Student: The target is a DUF6894 domain-containing protein from Methylobacterium, possibly just one domain of it: MPVERYRFHCTDGEHAVIDRTGRWVRNPELIWSHAERVAREVMDSCGSQLDWSEWIVDIHDSKGRRAGMLNFTDVRDERQAA

The starting binder is an antibody Fv: VH: EVQLVESGGGLVKPGGSLKLSCTASGFTFSSYYMSWVRQTPEKRLEWVAFINSIDGSIYYPDTVKGRFTISRDNAENTLYLQMSSLKSEDTAIYYCAREKNGRFTYWGLGTTLTVSS VL: DIQMTQSPSSLSASLGGRVTITCKASQDVRKNLAWYQHKPGKGPRLLIHYASRLQPGIPSRFSGSGSGRDYSFSISNLEPEDVATYYCLQNLYEYSFGAGTKLELK

Structure prediction before any mutation:
């Protein structure tokens, strides 16, 4: 499978954490697991108790097209998943 | 108060061109993704153009790709839609829409394009 | 390209009643689905996003549910101002609207 660079921007519609580097992804189904990791990293860095209800991971493909959106509220707590 | 005011609609013959404008106020225009969405005479809603605020990436559905060009002027708080090679199926009310998190949160009142012989 | 099948195309219901509108996506949209109200001479109004989340200022008699490919929207305690055309929108890949449902009061 050809590798494609996706961008994983986090936003609440007014503020943004811009993914300036991107991620090379071989299997497009893996964009969702990477988006979950990105969301957790943002919440861990900024305070996981904060109100994240308006936040999404806005996933863009290599041409800048929206390839998906992941709502932060759907991100499973790693402590519970273990 | 968020306001979006479309203008530039009119009557055009098939094959013609027209440029729509949308003037924005009440928010930081440069920070928002913007789209054009149209309502056909059959009352269907169709998205026709998108421009993001992050890197200016643009995309269109296949139905208008190559014929329509979206652009923005952040200094004038204005969104544009340049339309060319117009067809009768492009007849619609054209709305300017502000996007938040993949959804159109504010819309203008629309401007009407009629493509007719 | 994601196709949205919205039904019914029209509804007639009594004041104070309840109506339900459905949208089925051609593929899983992962709750990336919104509901809009559209009245003539105005721009569409966002009611519900992410399948079930009510926009601020929208009365709680509007509700949404669903997951995967199958989504529902309901209005309870119908009021005269609810006369409108309602549309679903998927926003997972680009944007696709349902064909709309025209609501009228008896």

Where do they meet?

Tutor: The site spans target strands bearing His9, Asp58, His60 and Ala67 to Asn71, loops including Glu54, Arg66 and Asp74, and helical Glu29 and Trp32. H: and L: mark the binder's heavy and light chains, each numbered sequentially, and unprefixed residues are the target's. All structures and outcomes here come from computation, not experiment.

Student: The first variant pairs H:Gly102Ile with L:Arg53His. In CDR-H3 the glycine grazes Arg66 and Met69, while the CDR-L2 arginine hydrogen-bonds to Asn71 and Thr73. What happens?

Tutor: It underperforms the start in silico. No reliable pose emerges, so neither the new contacts nor the responsible substitution can be identified.

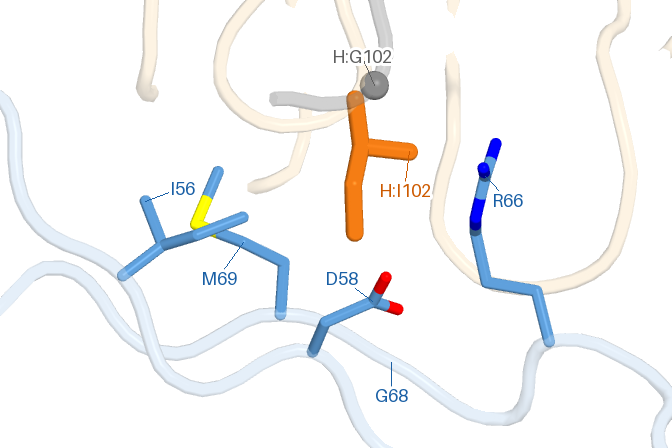
H:Gly102Ile near Arg66 and Met69, with the old side chain gray, the new one orange and target residues blue. These views use one predicted model apiece and draw its polar contacts as dashes; some don't hold up in repeat predictions, and the text doesn't count them.

Student: What about H:Lys100Arg, where the CDR-H3 lysine rests against Gly13?

Tutor: Predicted binding is about the same. Arginine keeps the charge and hydrogen-bonds to the Asp12 backbone, apparently an even trade.

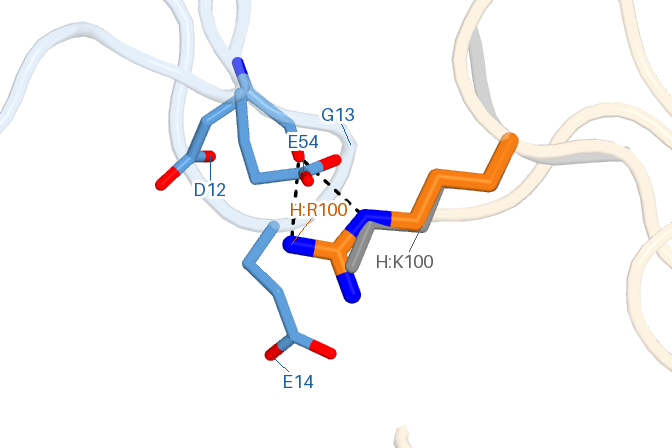
H:Lys100Arg beside Asp12, Gly13 and Glu14.

Student: And L:Asn91Gln? That CDR-L3 asparagine packs against Met69.

Tutor: It is predicted to bind more tightly and becomes the running best. Glutamine only brushes Arg66, but H:Asn101 and L:Asn32 gain hydrogen bonds to the backbones of Asp12 and Met69, and L:Leu92 meets Ala67. The longer amide may help by settling the surrounding loops.

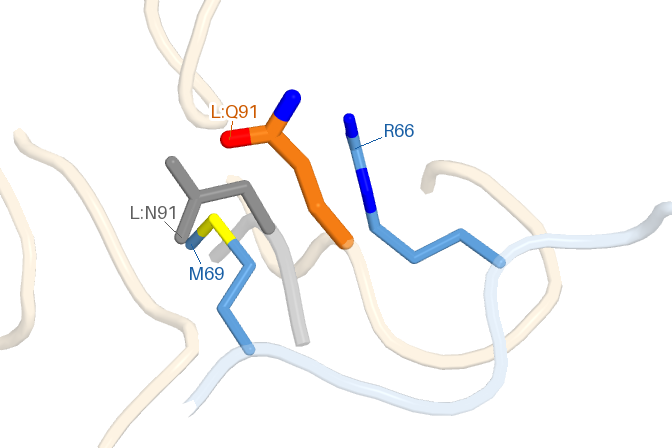
L:Asn91Gln with Arg66 and Met69.

Student: L:Tyr93Gly removes a ring lying against Arg65 and Ala67, at a position whose backbone bonds to that of Arg66. How does it fare?

Tutor: About level in silico, so tyrosine stays. The backbone hydrogen bond survives, which suggests it matters more than the ring.

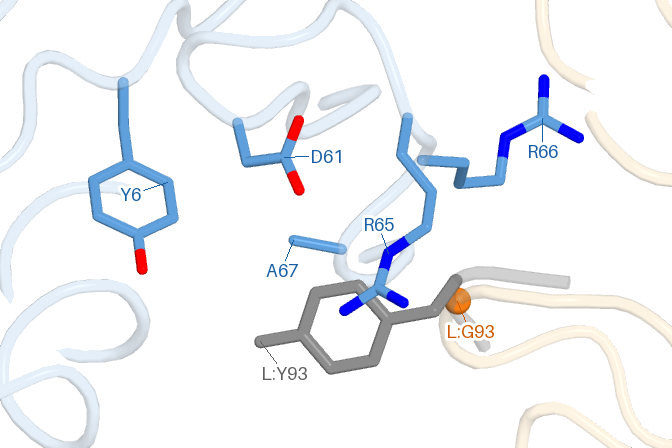
L:Tyr93Gly near Arg65, Arg66 and Ala67.

Student: H:Ser31Ile changes a CDR-H1 residue with no lasting target contact. What does that do?

Tutor: By the model, this variant is more likely to bind, and it is carried forward. Isoleucine makes no lasting contact either. L:Tyr50 gains a hydrogen bond to the Asn71 backbone and L:Leu92 leaves Ala67, but the contacts offer no clear cause.

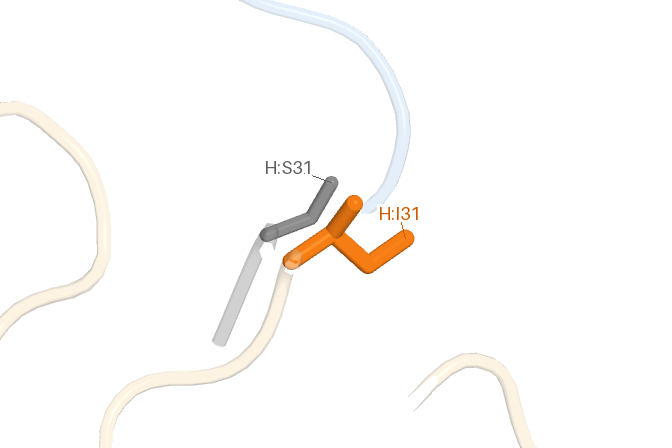
H:Ser31Ile, with no target residue close enough to draw.

Student: Next is L:Leu92Ala, where leucine packs against Gly68.

Tutor: It is predicted to bind more weakly than the running best. Alanine makes a backbone hydrogen bond with Gly68, but H:Tyr59 and L:Tyr93 lose contacts with Arg65, and the L:Lys31 salt bridge to Asp74 goes. A larger nonpolar side chain may help position the loop.

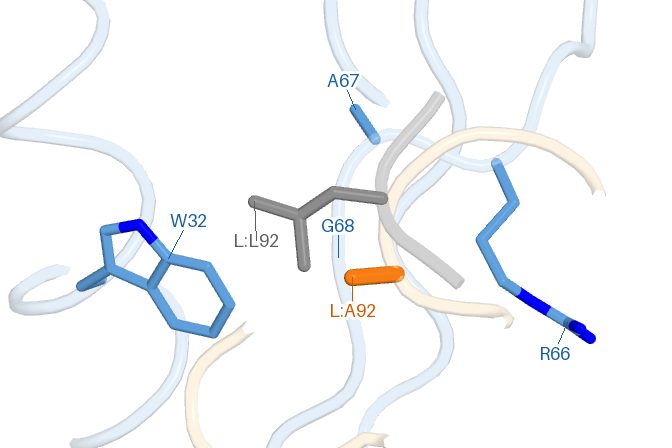
L:Leu92Ala among Trp32, Arg66, Ala67 and Gly68.

Student: And H:Tyr33His, replacing the CDR-H1 ring that lies on His60?

Tutor: It is predicted to destabilize the complex greatly. Histidine only skims Asp58, His60 and Arg66. H:Asn52 gains a hydrogen bond to His60, but several light-chain contacts disappear. The smaller ring probably cannot fill tyrosine's place against the strand.

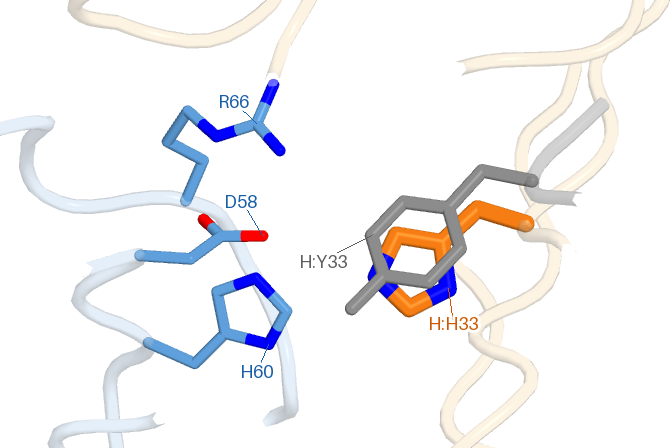
H:Tyr33His facing Asp58, His60 and Arg66.

Student: In CDR-L1, L:Arg30 packs against Trp32. What comes of L:Arg30Ile?

Tutor: The variant is far less likely to bind, by the model. Isoleucine still touches Trp32, but L:Lys31 loses Asp74 and L:Tyr50 loses its Asn71 backbone bond, despite new contacts elsewhere. Arginine's flat, charged tip may suit an aromatic ring better than a short hydrocarbon does.

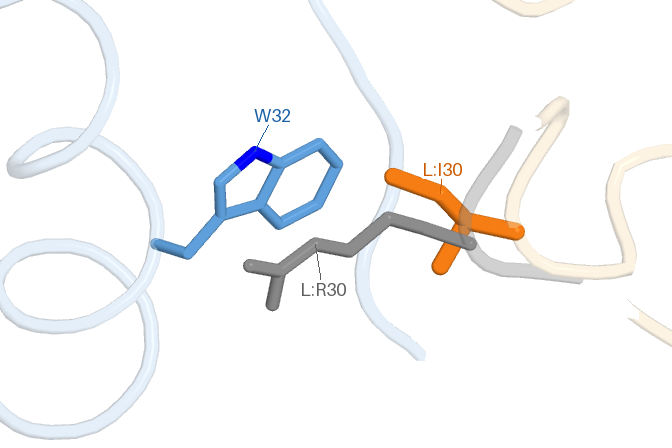
L:Arg30Ile next to Trp32.

Student: What about L:Arg53Leu? In the running best, that arginine only brushes Ser53, Asn71 and Thr73.

Tutor: It outperforms in silico and is kept. Leucine lightly touches Asn71 and Thr73, while L:Tyr50 gains packing on Leu70 and H:Asn101 on Gly13. Shedding a flexible, poorly engaged charge may let neighbors sit closer.

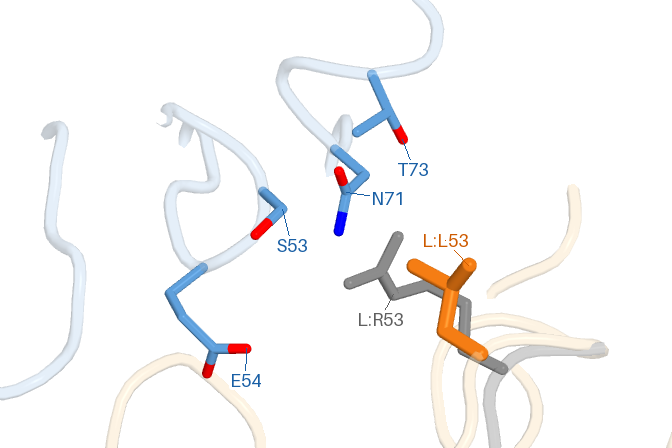
L:Arg53Leu near Ser53, Asn71 and Thr73.

Student: H:Ile54Phe enlarges a CDR-H2 residue resting on His9 and Ile18. What follows?

Tutor: Little change in predicted binding, so isoleucine remains. Phenylalanine keeps those partners and reaches His60, and H:Tyr33 meets Arg66. Either hydrophobic side chain seems to cover this patch adequately.

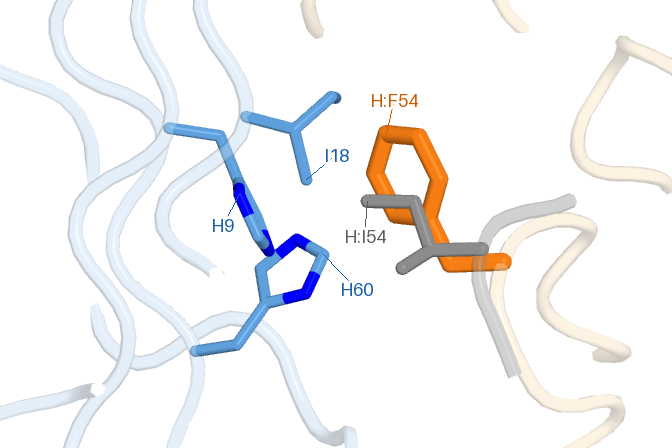
H:Ile54Phe with His9, Ile18 and His60.

Student: Now L:Arg30Lys. The arginine currently forms a salt bridge with Glu29 as well as packing on Trp32.

Tutor: It is predicted to bind much more weakly. Lysine keeps both contacts, yet packing is lost at His60, Gly13 and Leu70. With isoleucine also faring poorly, I infer that arginine's guanidinium group supplies something that neither charge nor packing alone does.

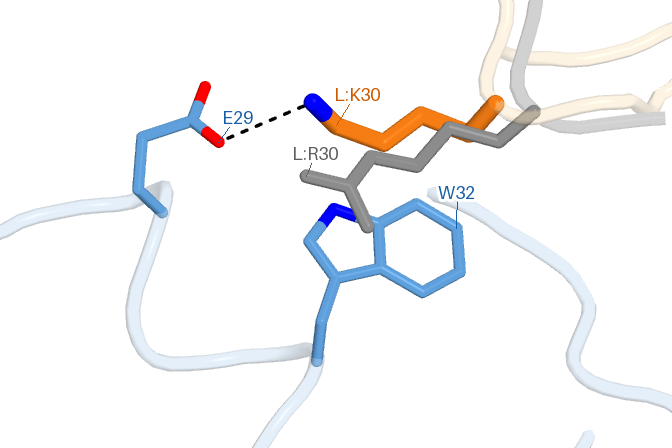
L:Arg30Lys beside Glu29 and Trp32.

Student: And H:Asn52Thr, where asparagine grazes His60 and Gly64?

Tutor: The model finds no real difference, and asparagine stays. Threonine grazes the same residues, so either small polar side chain seems acceptable.

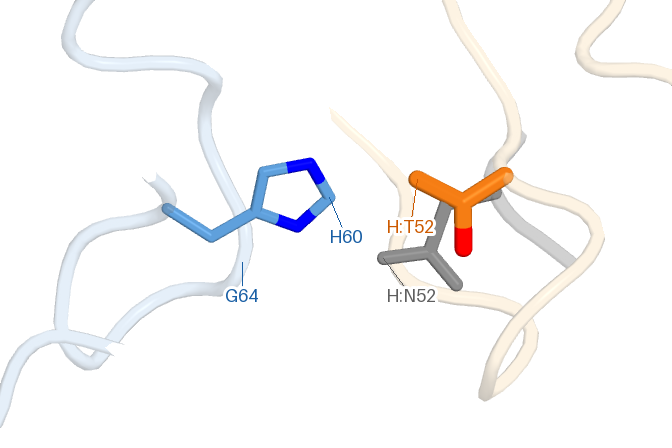
H:Asn52Thr near His60 and Gly64.

Student: L:Asn32 packs on Gly68 and Met69 and hydrogen-bonds to the Met69 backbone. How does L:Asn32Lys do?

Tutor: It underperforms badly in silico. Lysine still touches Met69 and bonds to Asn71, but the backbone bond is gone, as is the L:Lys31 bridge to Asp74. A short amide probably fits this strand better than a long, charged chain.

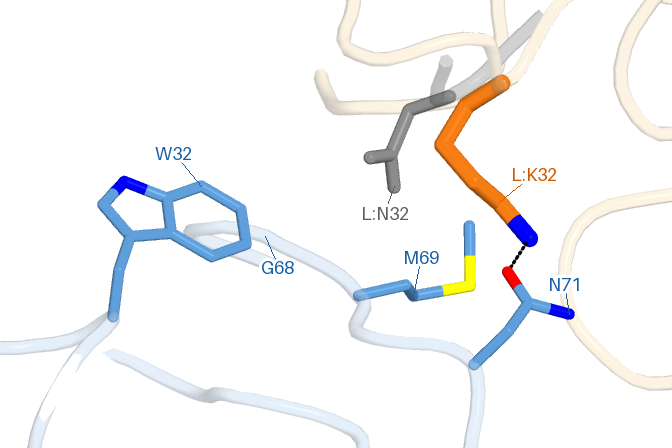
L:Asn32Lys along Gly68, Met69 and Asn71.

Student: What about H:Ile31Asn together with L:Leu53Lys? The isoleucine has no steady partner, and the leucine skims Asn71 and Thr73.

Tutor: The pair is predicted to destabilize the complex. H:Asn31 also lacks a steady partner, while L:Lys53 packs on Asn71 and hydrogen-bonds to Thr73. Both substitutions undo earlier moves to nonpolar residues, and either could be responsible.

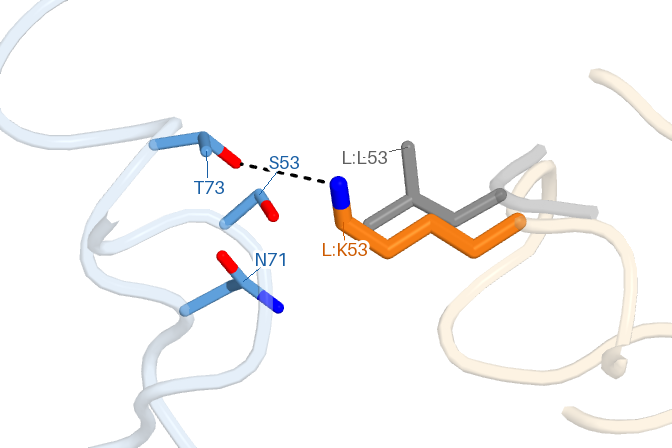
L:Leu53Lys near Ser53, Asn71 and Thr73.

Student: And H:Tyr32Leu with L:Leu92Ile? The tyrosine grazes Gly13 and Glu14, and the leucine now only brushes Trp32 and Arg66 through Gly68.

Tutor: This variant is predicted to bind more tightly and becomes the running best. H:Leu32 skims Gly13, and L:Ile92 skims Arg66 through Gly68. H:Asn52 gains a hydrogen bond to His60, and L:Tyr93 packs on Arg66. The benefit may be indirect, and neither substitution can be credited alone.

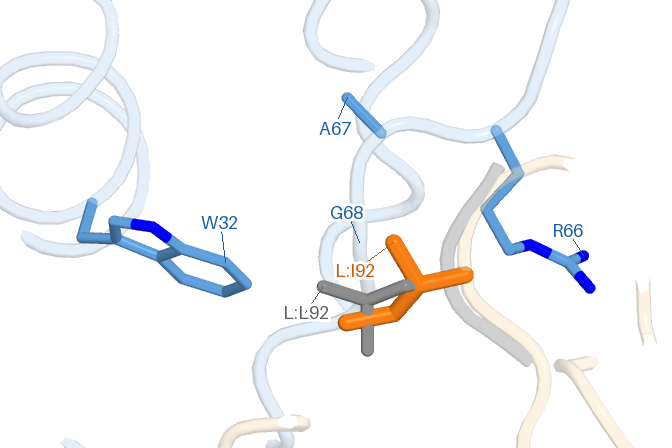
L:Leu92Ile with Trp32, Arg66, Ala67 and Gly68.

Student: Which design is best overall?

Tutor: That last one, carrying H:Ser31Ile, H:Tyr32Leu, L:Arg53Leu, L:Asn91Gln and L:Leu92Ile. It far outperforms the start in silico, with a confidently modelled interface: VH: EVQLVESGGGLVKPGGSLKLSCTASGFTFSILYMSWVRQTPEKRLEWVAFINSIDGSIYYPDTVKGRFTISRDNAENTLYLQMSSLKSEDTAIYYCAREKNGRFTYWGLGTTLTVSS VL: DIQMTQSPSSLSASLGGRVTITCKASQDVRKNLAWYQHKPGKGPRLLIHYASLLQPGIPSRFSGSGSGRDYSFSISNLEPEDVATYYCLQQIYEYSFGAGTKLELK

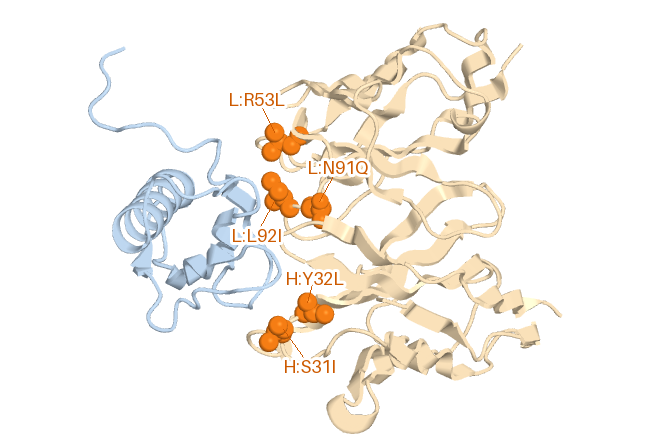
The final complex, with the target pale blue, the binder pale orange and side chains that differ from the start as orange spheres.

Student: So what does this target want from a binder?

Tutor: The predictions favor arginine at L:30 against Glu29 and Trp32, asparagine at L:32 on the Met69 backbone, and tyrosine at H:33 against Asp58 and His60. Every replacement tried there is modelled as very costly.

Around them, the final model pairs H:Glu99 with Arg66, H:Lys100 with Glu14, H:Arg103 with Glu54 and L:Lys31 with Asp74. H:Asn101 bonds to the target's backbone, L:Tyr50 covers Leu70, Asn71 and Asp74, and a hydrophobic residue at H:54 covers His9 and Ile18. Most of these positions are not varied, so their importance is inferred.

At lightly engaged positions, the predictions favor glutamine at L:91 and sizable nonpolar side chains at H:31, L:53 and L:92. They argue against shrinking L:92 or H:33, putting lysine at L:32, and treating lysine as a stand-in for L:Arg30.